The target is the CARD domain of human caspase recruitment domain-containing protein 9, an adaptor in innate immune signalling. The site is a mostly helical surface that mixes charged, polar and hydrophobic side chains.

Target sequence: NDDECWSVLEGFRVTLTSVIDPSRITPYLRQCKVLNPDDEEQVLSDPNLVIRKRKVGVLLDILQRTGHKGYVAFLESLELYYPQLYKKVTGKE

Starting binder, a 115-residue nanobody: QLQLVESGGGLVQAGGSMRLSCAASRNIRLAIVGWHRQAPGKQRELVAKIIAQHIDYADSVKGRFTISRDNTKNTVYLQMNSLKVEDTAVYYCAAYVFREERTYWGQGTQVTVSS

The predicted pose of the binder on its target:
Amino acid sequence: NDDECWSVLEGFRVTLTSVIDPSRITPYLRQCKVLNPDDEEQVLSDPNLVIRKRKVGVLLDILQRTGHKGYVAFLESLELYYPQLYKKVTGKE
Amino acid sequence: QLQLVESGGGLVQAGGSMRLSCAASRNIRLAIVGWHRQAPGKQRELVAKIIAQHIDYADSVKGRFTISRDNTKNTVYLQMNSLKVEDTAVYYCAAYVFREERTYWGQGTQVTVSS
């Protein structure tokens, strides 16, 4: 189910929030229609989100609302821009 | 550095079917891949595009054309059914590669629909 796929990533949350620059992946996520432009602006430009870790956390929360569709698109963005992280979280090392 | 080669075009009678192929020289699974067409004297227009699970069609081809891909062959297809004379055009494959922020184009393949 949708919550089950996202729960798999919870064990990697510290790594995900520490490594990912959200500006690298949000263009892909927007094209996949799992992130709308207002949410993208919230993640990247909200003055109350000053550190990258909080920005990635907000991004993950937004994507989780889209269920499985957001999960798949997020993994694809890692495959594109963070391939070693992608292999770690998917077990394909 | 990405080469796209279209094939499958030709002459077909109105009402007929034809499948175009766009073979890529490397993996394009995570690219935006689209088919565009340009009729004589007209501007090039998007016909269909695919990114991830998301597919869009021009209104003029909805229900008649189907875009699909085979990632094991790095190939994207355009199945064209119920062809009309107005579908006559040169059809081009295009791929936008996110990491490069660049669009690559094929040379085009002619589709001619006779009445």

Every structure and every verdict on binding here is computed, not measured. Residues are numbered sequentially along each chain, not by an antibody scheme.

## Variant 1: Leu30Tyr

Would Leu30Tyr, in the binder's CDR1, tighten or loosen the grip on the target?

Result: It is predicted to loosen it. Leu30 rests against the target's Glu76, Glu79 and Leu80. Tyrosine keeps these partners, reaches target Tyr28 and hydrogen-bonds to Glu79, while binder Phe98 gains contacts with target Pro27 and Tyr81. These additions do not explain the decline. Leucine stays.

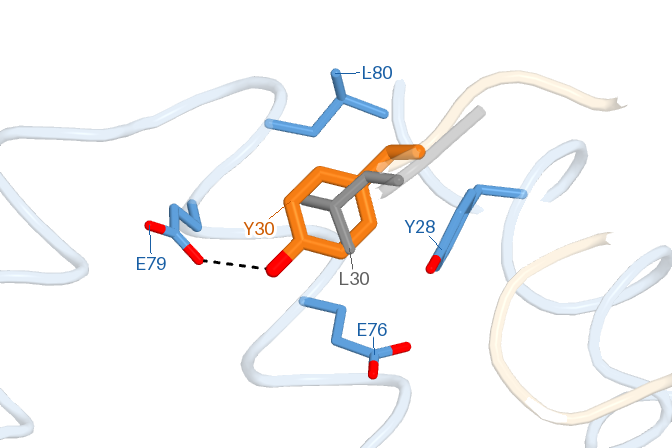
Leu30Tyr is shown with the old side chain gray, the new one orange, and target Tyr28, Glu76, Glu79 and Leu80 blue. These views use one predicted model apiece and draw its polar contacts as dashes; the description keeps to bonds found in a majority of the models.

## Variant 2: Arg99Leu

How does Arg99Leu, in CDR3, affect recognition of the target?

Result: Predicted recognition looks essentially the same. Arg99 lies against target Leu80 and Tyr81 and hydrogen-bonds to the Leu80 backbone. With leucine the binder sits differently, and the new side chain meets target Val72, Leu75 and Tyr86. This hydrophobic patch may compensate for the lost contacts, but the mutation is not kept.

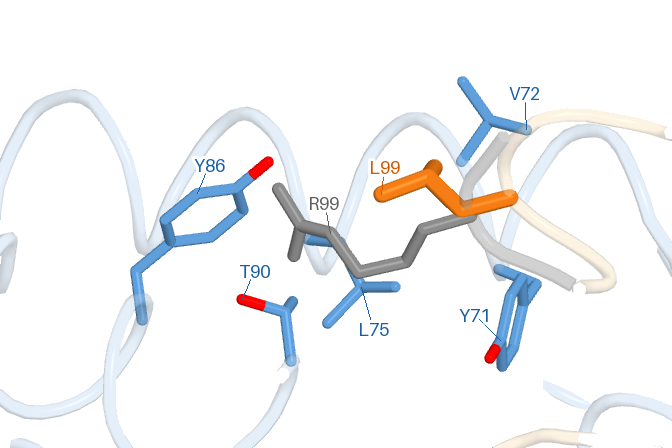
Arg99Leu appears near target Val72, Leu75 and Tyr86, with the old binder overlaid on the new pose.

## Variant 3: Arg99Tyr

Is the effect of Arg99Tyr on affinity positive, negative or null?

Result: Strongly negative, in the prediction. Arginine has a defined place beside target Leu80 and Tyr81, whereas the tyrosine variant cannot be placed reliably, so its contacts offer no explanation. Arginine stays.

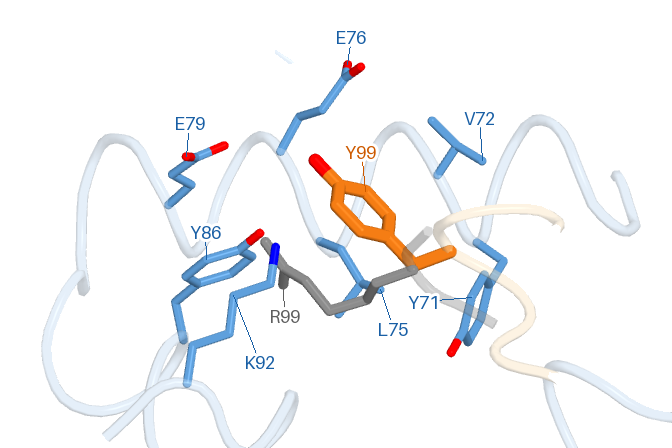
Arg99Tyr appears near target Val72, Leu75, Glu76 and Tyr86, with the old binder overlaid on the new pose.

## Variant 4: Ile32Leu + His54Met

Is Ile32Leu + His54Met, spanning CDR1 and CDR2, a favourable change for binding?

Result: Yes, it is modelled as slightly favourable. Ile32 leans on target Gln31, which leucine only grazes. Methionine, like histidine, lies against target Lys33, and the backbone of binder Phe98 gains a hydrogen bond to target Tyr81. That bond may help, but neither mutation can be credited alone. This becomes the best design so far.

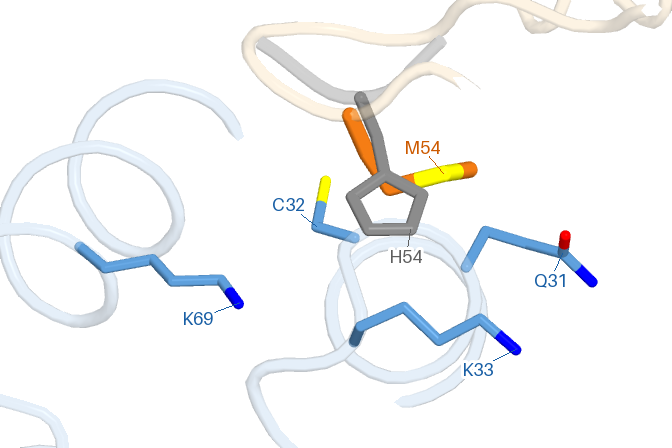
His54Met is shown beside target Gln31, Cys32, Lys33 and Lys69.

## Variant 5: Met54Thr

What happens to affinity when Met54Thr is introduced into CDR2?

Result: Predicted affinity rises. Threonine keeps methionine's contact with target Lys33, and also nestles against target Cys32 and hydrogen-bonds to its backbone. A compact side chain that branches at its beta carbon may fit here better than a long, flexible one. Thr54 is carried forward.

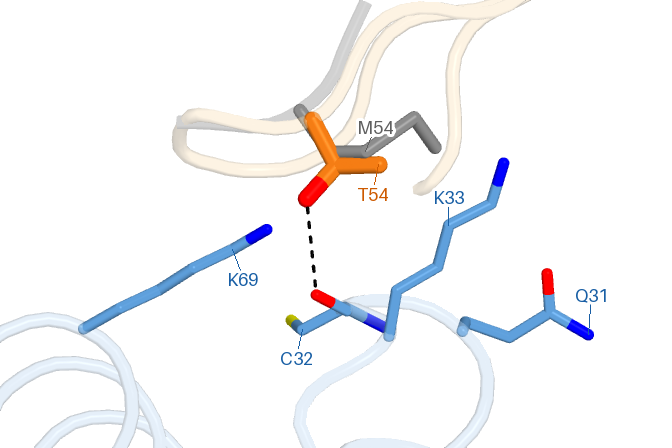
Met54Thr is shown beside target Gln31, Cys32, Lys33 and Lys69.

## Variant 6: Gln53Tyr + Arg99Phe

Would Gln53Tyr + Arg99Phe, in CDR2 and CDR3, tighten or loosen the grip?

Result: The modelled grip loosens greatly. Gln53 only brushes target Val72, and tyrosine finds no stable partner. The binder shifts, with Phe99 meeting target Val72, Leu75, Glu76 and Tyr86 instead of arginine's Leu80 and Tyr81. Given Arg99Tyr, an aromatic ring at 99 is a plausible cause, though Gln53Tyr may contribute. Neither is kept.

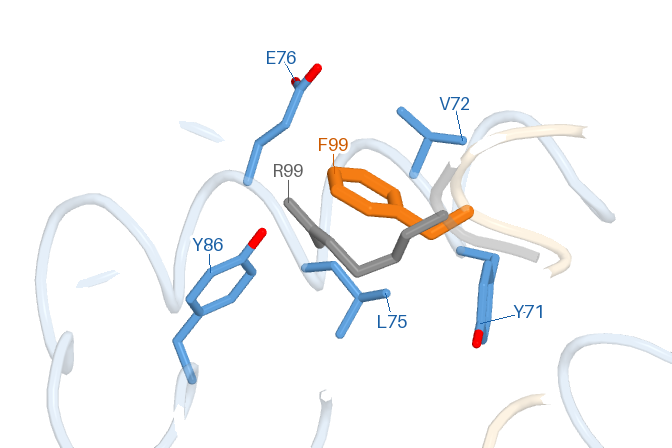
Arg99Phe appears near target Val72, Leu75, Glu76 and Tyr86, with the old binder overlaid on the new pose.

## Variant 7: Arg99Thr

What does Arg99Thr do to how well the binder recognises the target?

Result: Predicted recognition suffers badly. Threonine still touches target Leu80 and Tyr81, and it removes a positive charge near target Arg24. Binder Lys49 and Phe98 also gain contacts. However, the hydrogen bond to the Leu80 backbone is gone, suggesting that in this pose arginine's reach and bonding outweigh any repulsion. Arginine stays.

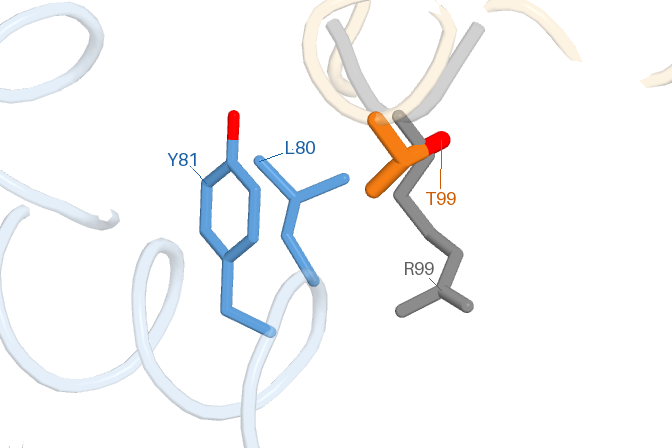
Arg99Thr is shown beside target Leu80 and Tyr81.

## Variant 8: Ala52Ser

Is the effect of Ala52Ser, in CDR2, on affinity positive, negative or null?

Result: The computed effect is positive. Alanine only skims target Tyr28, Cys32 and Glu76. Serine settles against Cys32 and hydrogen-bonds to Glu76, probably because its hydroxyl offers the carboxylate a donor with little added bulk. Nearby, binder Gln53 now rests on target Val72, and binder Thr54 hydrogen-bonds to target Lys69. Ser52 joins the best design so far.

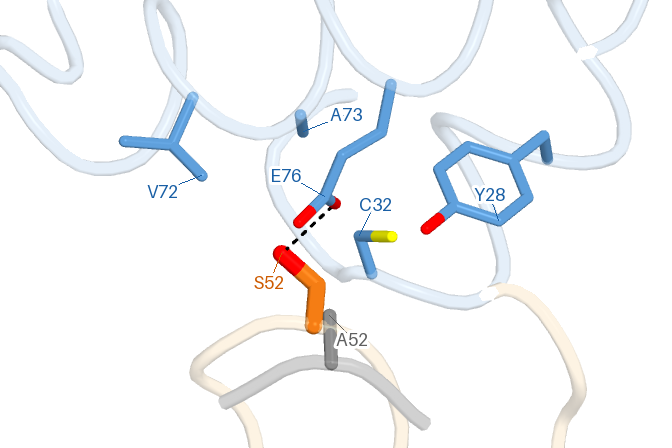
Ala52Ser is shown among target Tyr28, Cys32, Val72, Ala73 and Glu76.

## Variant 9: Leu30Arg + Arg99Glu

Is Leu30Arg + Arg99Glu a favourable change for binding?

Result: No, it is predicted to be unfavourable. Arg30 keeps leucine's contact with target Leu80 and forms salt bridges with target Glu76 and Glu79. Glu99 lacks arginine's backbone hydrogen bond and scarcely reaches target Leu80 and Tyr81. The loss at 99 may outweigh the new bridges, or Arg30 may itself be a poor fit. Both are dropped.

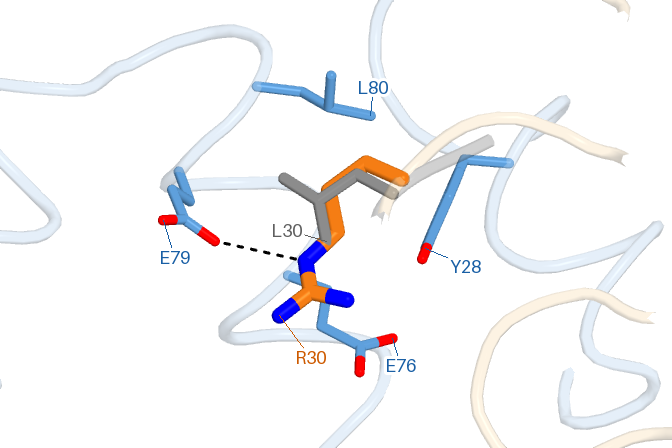
Leu30Arg is shown beside target Tyr28, Glu76, Glu79 and Leu80.

## Variant 10: Leu30Glu

What happens to affinity when the binder carries Leu30Glu?

Result: Predicted affinity falls. Glutamate retains leucine's contacts with target Glu76, Glu79 and Leu80 and adds target Tyr28, but it brings a negative charge close to Glu79. Repulsion and the cost of partly burying a charge are likely reasons. Leucine stays.

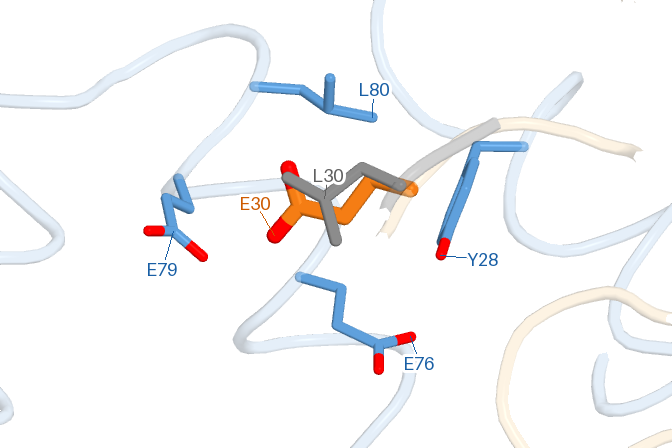
Leu30Glu is shown beside target Tyr28, Glu76, Glu79 and Leu80.

## Variant 11: Arg29Ser

Would Arg29Ser, in CDR1, tighten or loosen the grip?

Result: Likely neither, according to the prediction. Serine gives up arginine's salt bridge with target Glu79 and makes no lasting contact of its own. The hydrogen bond between binder Thr54 and target Lys69 also disappears. Both interactions seem dispensable, perhaps because water competes for them. The mutation is not adopted.

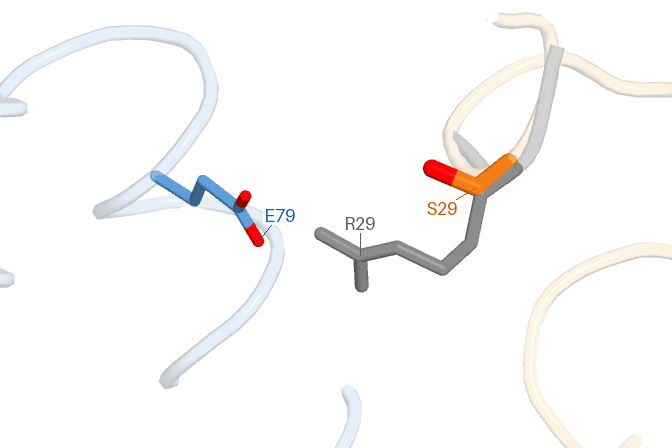
Arg29Ser is shown beside target Glu79.

## Variant 12: Ile51Ser + Thr54Gln

How does Ile51Ser + Thr54Gln, both in CDR2, affect recognition?

Result: Modelled recognition suffers severely. Ile51 normally covers target Tyr28, Gln31 and Cys32, while Thr54 engages target Cys32, Lys33 and Lys69. In the variant the binder moves, leaving Ser51 in faint contact with target Ser7 and Val8, and Gln54 with target Glu4. Losing isoleucine's hydrophobic bulk may unseat the loop, but that mutation is not tested alone. Neither is kept.

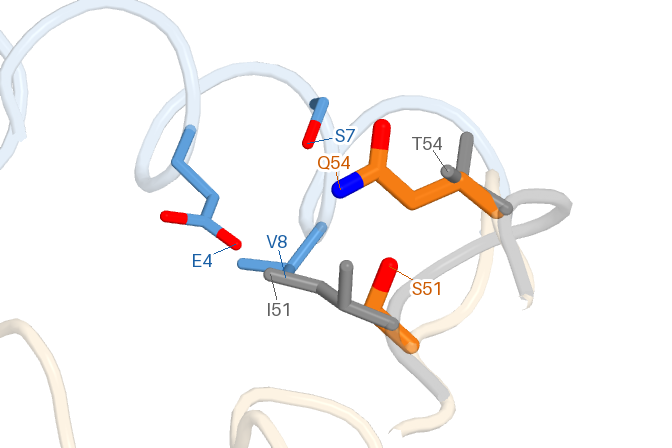
Ile51Ser + Thr54Gln appears near target Glu4, Ser7 and Val8, with the old binder overlaid on the new pose.

## Variant 13: Thr54Ile

Is the effect of Thr54Ile on affinity positive, negative or null?

Result: The predicted effect is about null. Isoleucine stays against target Cys32 and Lys33 but cannot make threonine's hydrogen bonds to the Cys32 backbone and target Lys69. Both residues are beta-branched, so threonine's advantage over methionine may owe more to shape than to hydrogen bonding. Threonine stays.

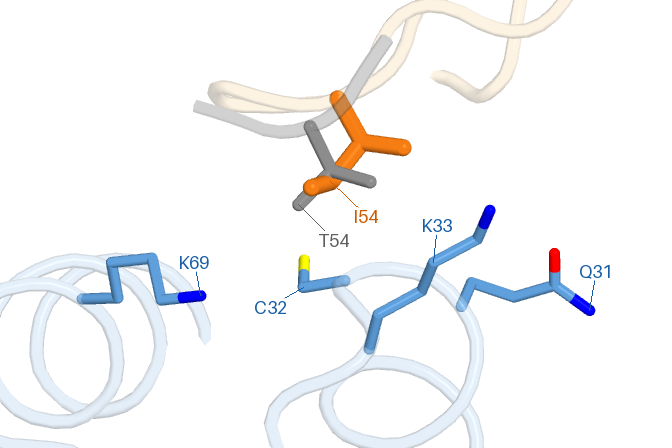
Thr54Ile is shown beside target Gln31, Cys32, Lys33 and Lys69.

## Variant 14: Leu30His + Thr54Gln

Is Leu30His + Thr54Gln a favourable change for binding?

Result: No, it is computed to be unfavourable. Histidine keeps leucine's partners, target Glu76, Glu79 and Leu80, and adds a hydrogen bond to Glu79. Glutamine still touches target Cys32 and Lys33 and bonds to target Lys69, but loses the bond to the Cys32 backbone. A polar ring at 30, the loss of branching at 54, or both could be responsible. Neither is kept.

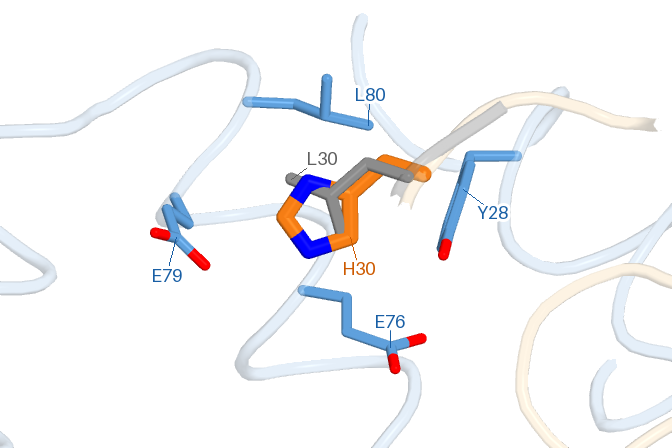
Leu30His is shown beside target Tyr28, Glu76, Glu79 and Leu80.

## What the target wants

The best design overall is variant 8, which differs from the start by Ile32Leu + Ala52Ser + His54Thr. It is predicted to bind far better than the start, with a confidently modelled interface.

Final sequence: QLQLVESGGGLVQAGGSMRLSCAASRNIRLALVGWHRQAPGKQRELVAKIISQTIDYADSVKGRFTISRDNTKNTVYLQMNSLKVEDTAVYYCAAYVFREERTYWGQGTQVTVSS

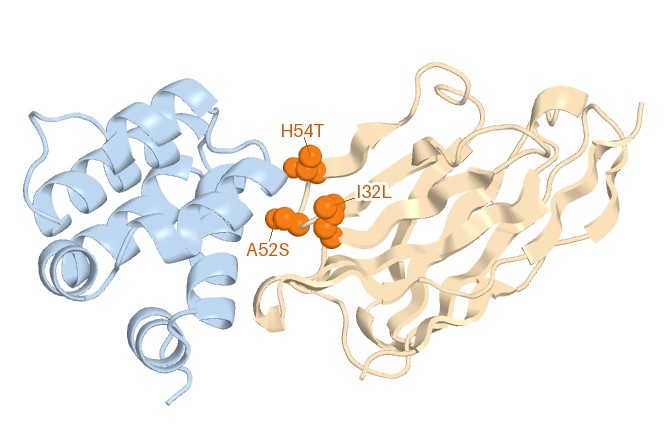
The whole final complex is shown with the target pale blue, the binder pale orange, and side chains that differ from the start as orange spheres.

The predictions favour a CDR2 fitted closely around target Cys32. That means a small hydrogen-bond donor at binder position 52, facing target Glu76, and a beta-branched threonine or isoleucine at 54. It probably also means hydrophobic bulk at 51, over target Tyr28 and Gln31. Binder Phe98 shares that patch, and binder Asp56 forms a salt bridge with target Lys33, although neither is varied.

In CDR1, the predictions prefer leucine at 30 to tyrosine or glutamate, while the salt bridge from Arg29 appears optional. In CDR3, they favour arginine at 99, long enough to hydrogen-bond to the backbone of target Leu80. Leucine matches it only in a different pose.

They argue against aromatic residues or threonine at binder position 99, against negative charge beside target Glu79, and against assuming that extra contacts alone make a better design.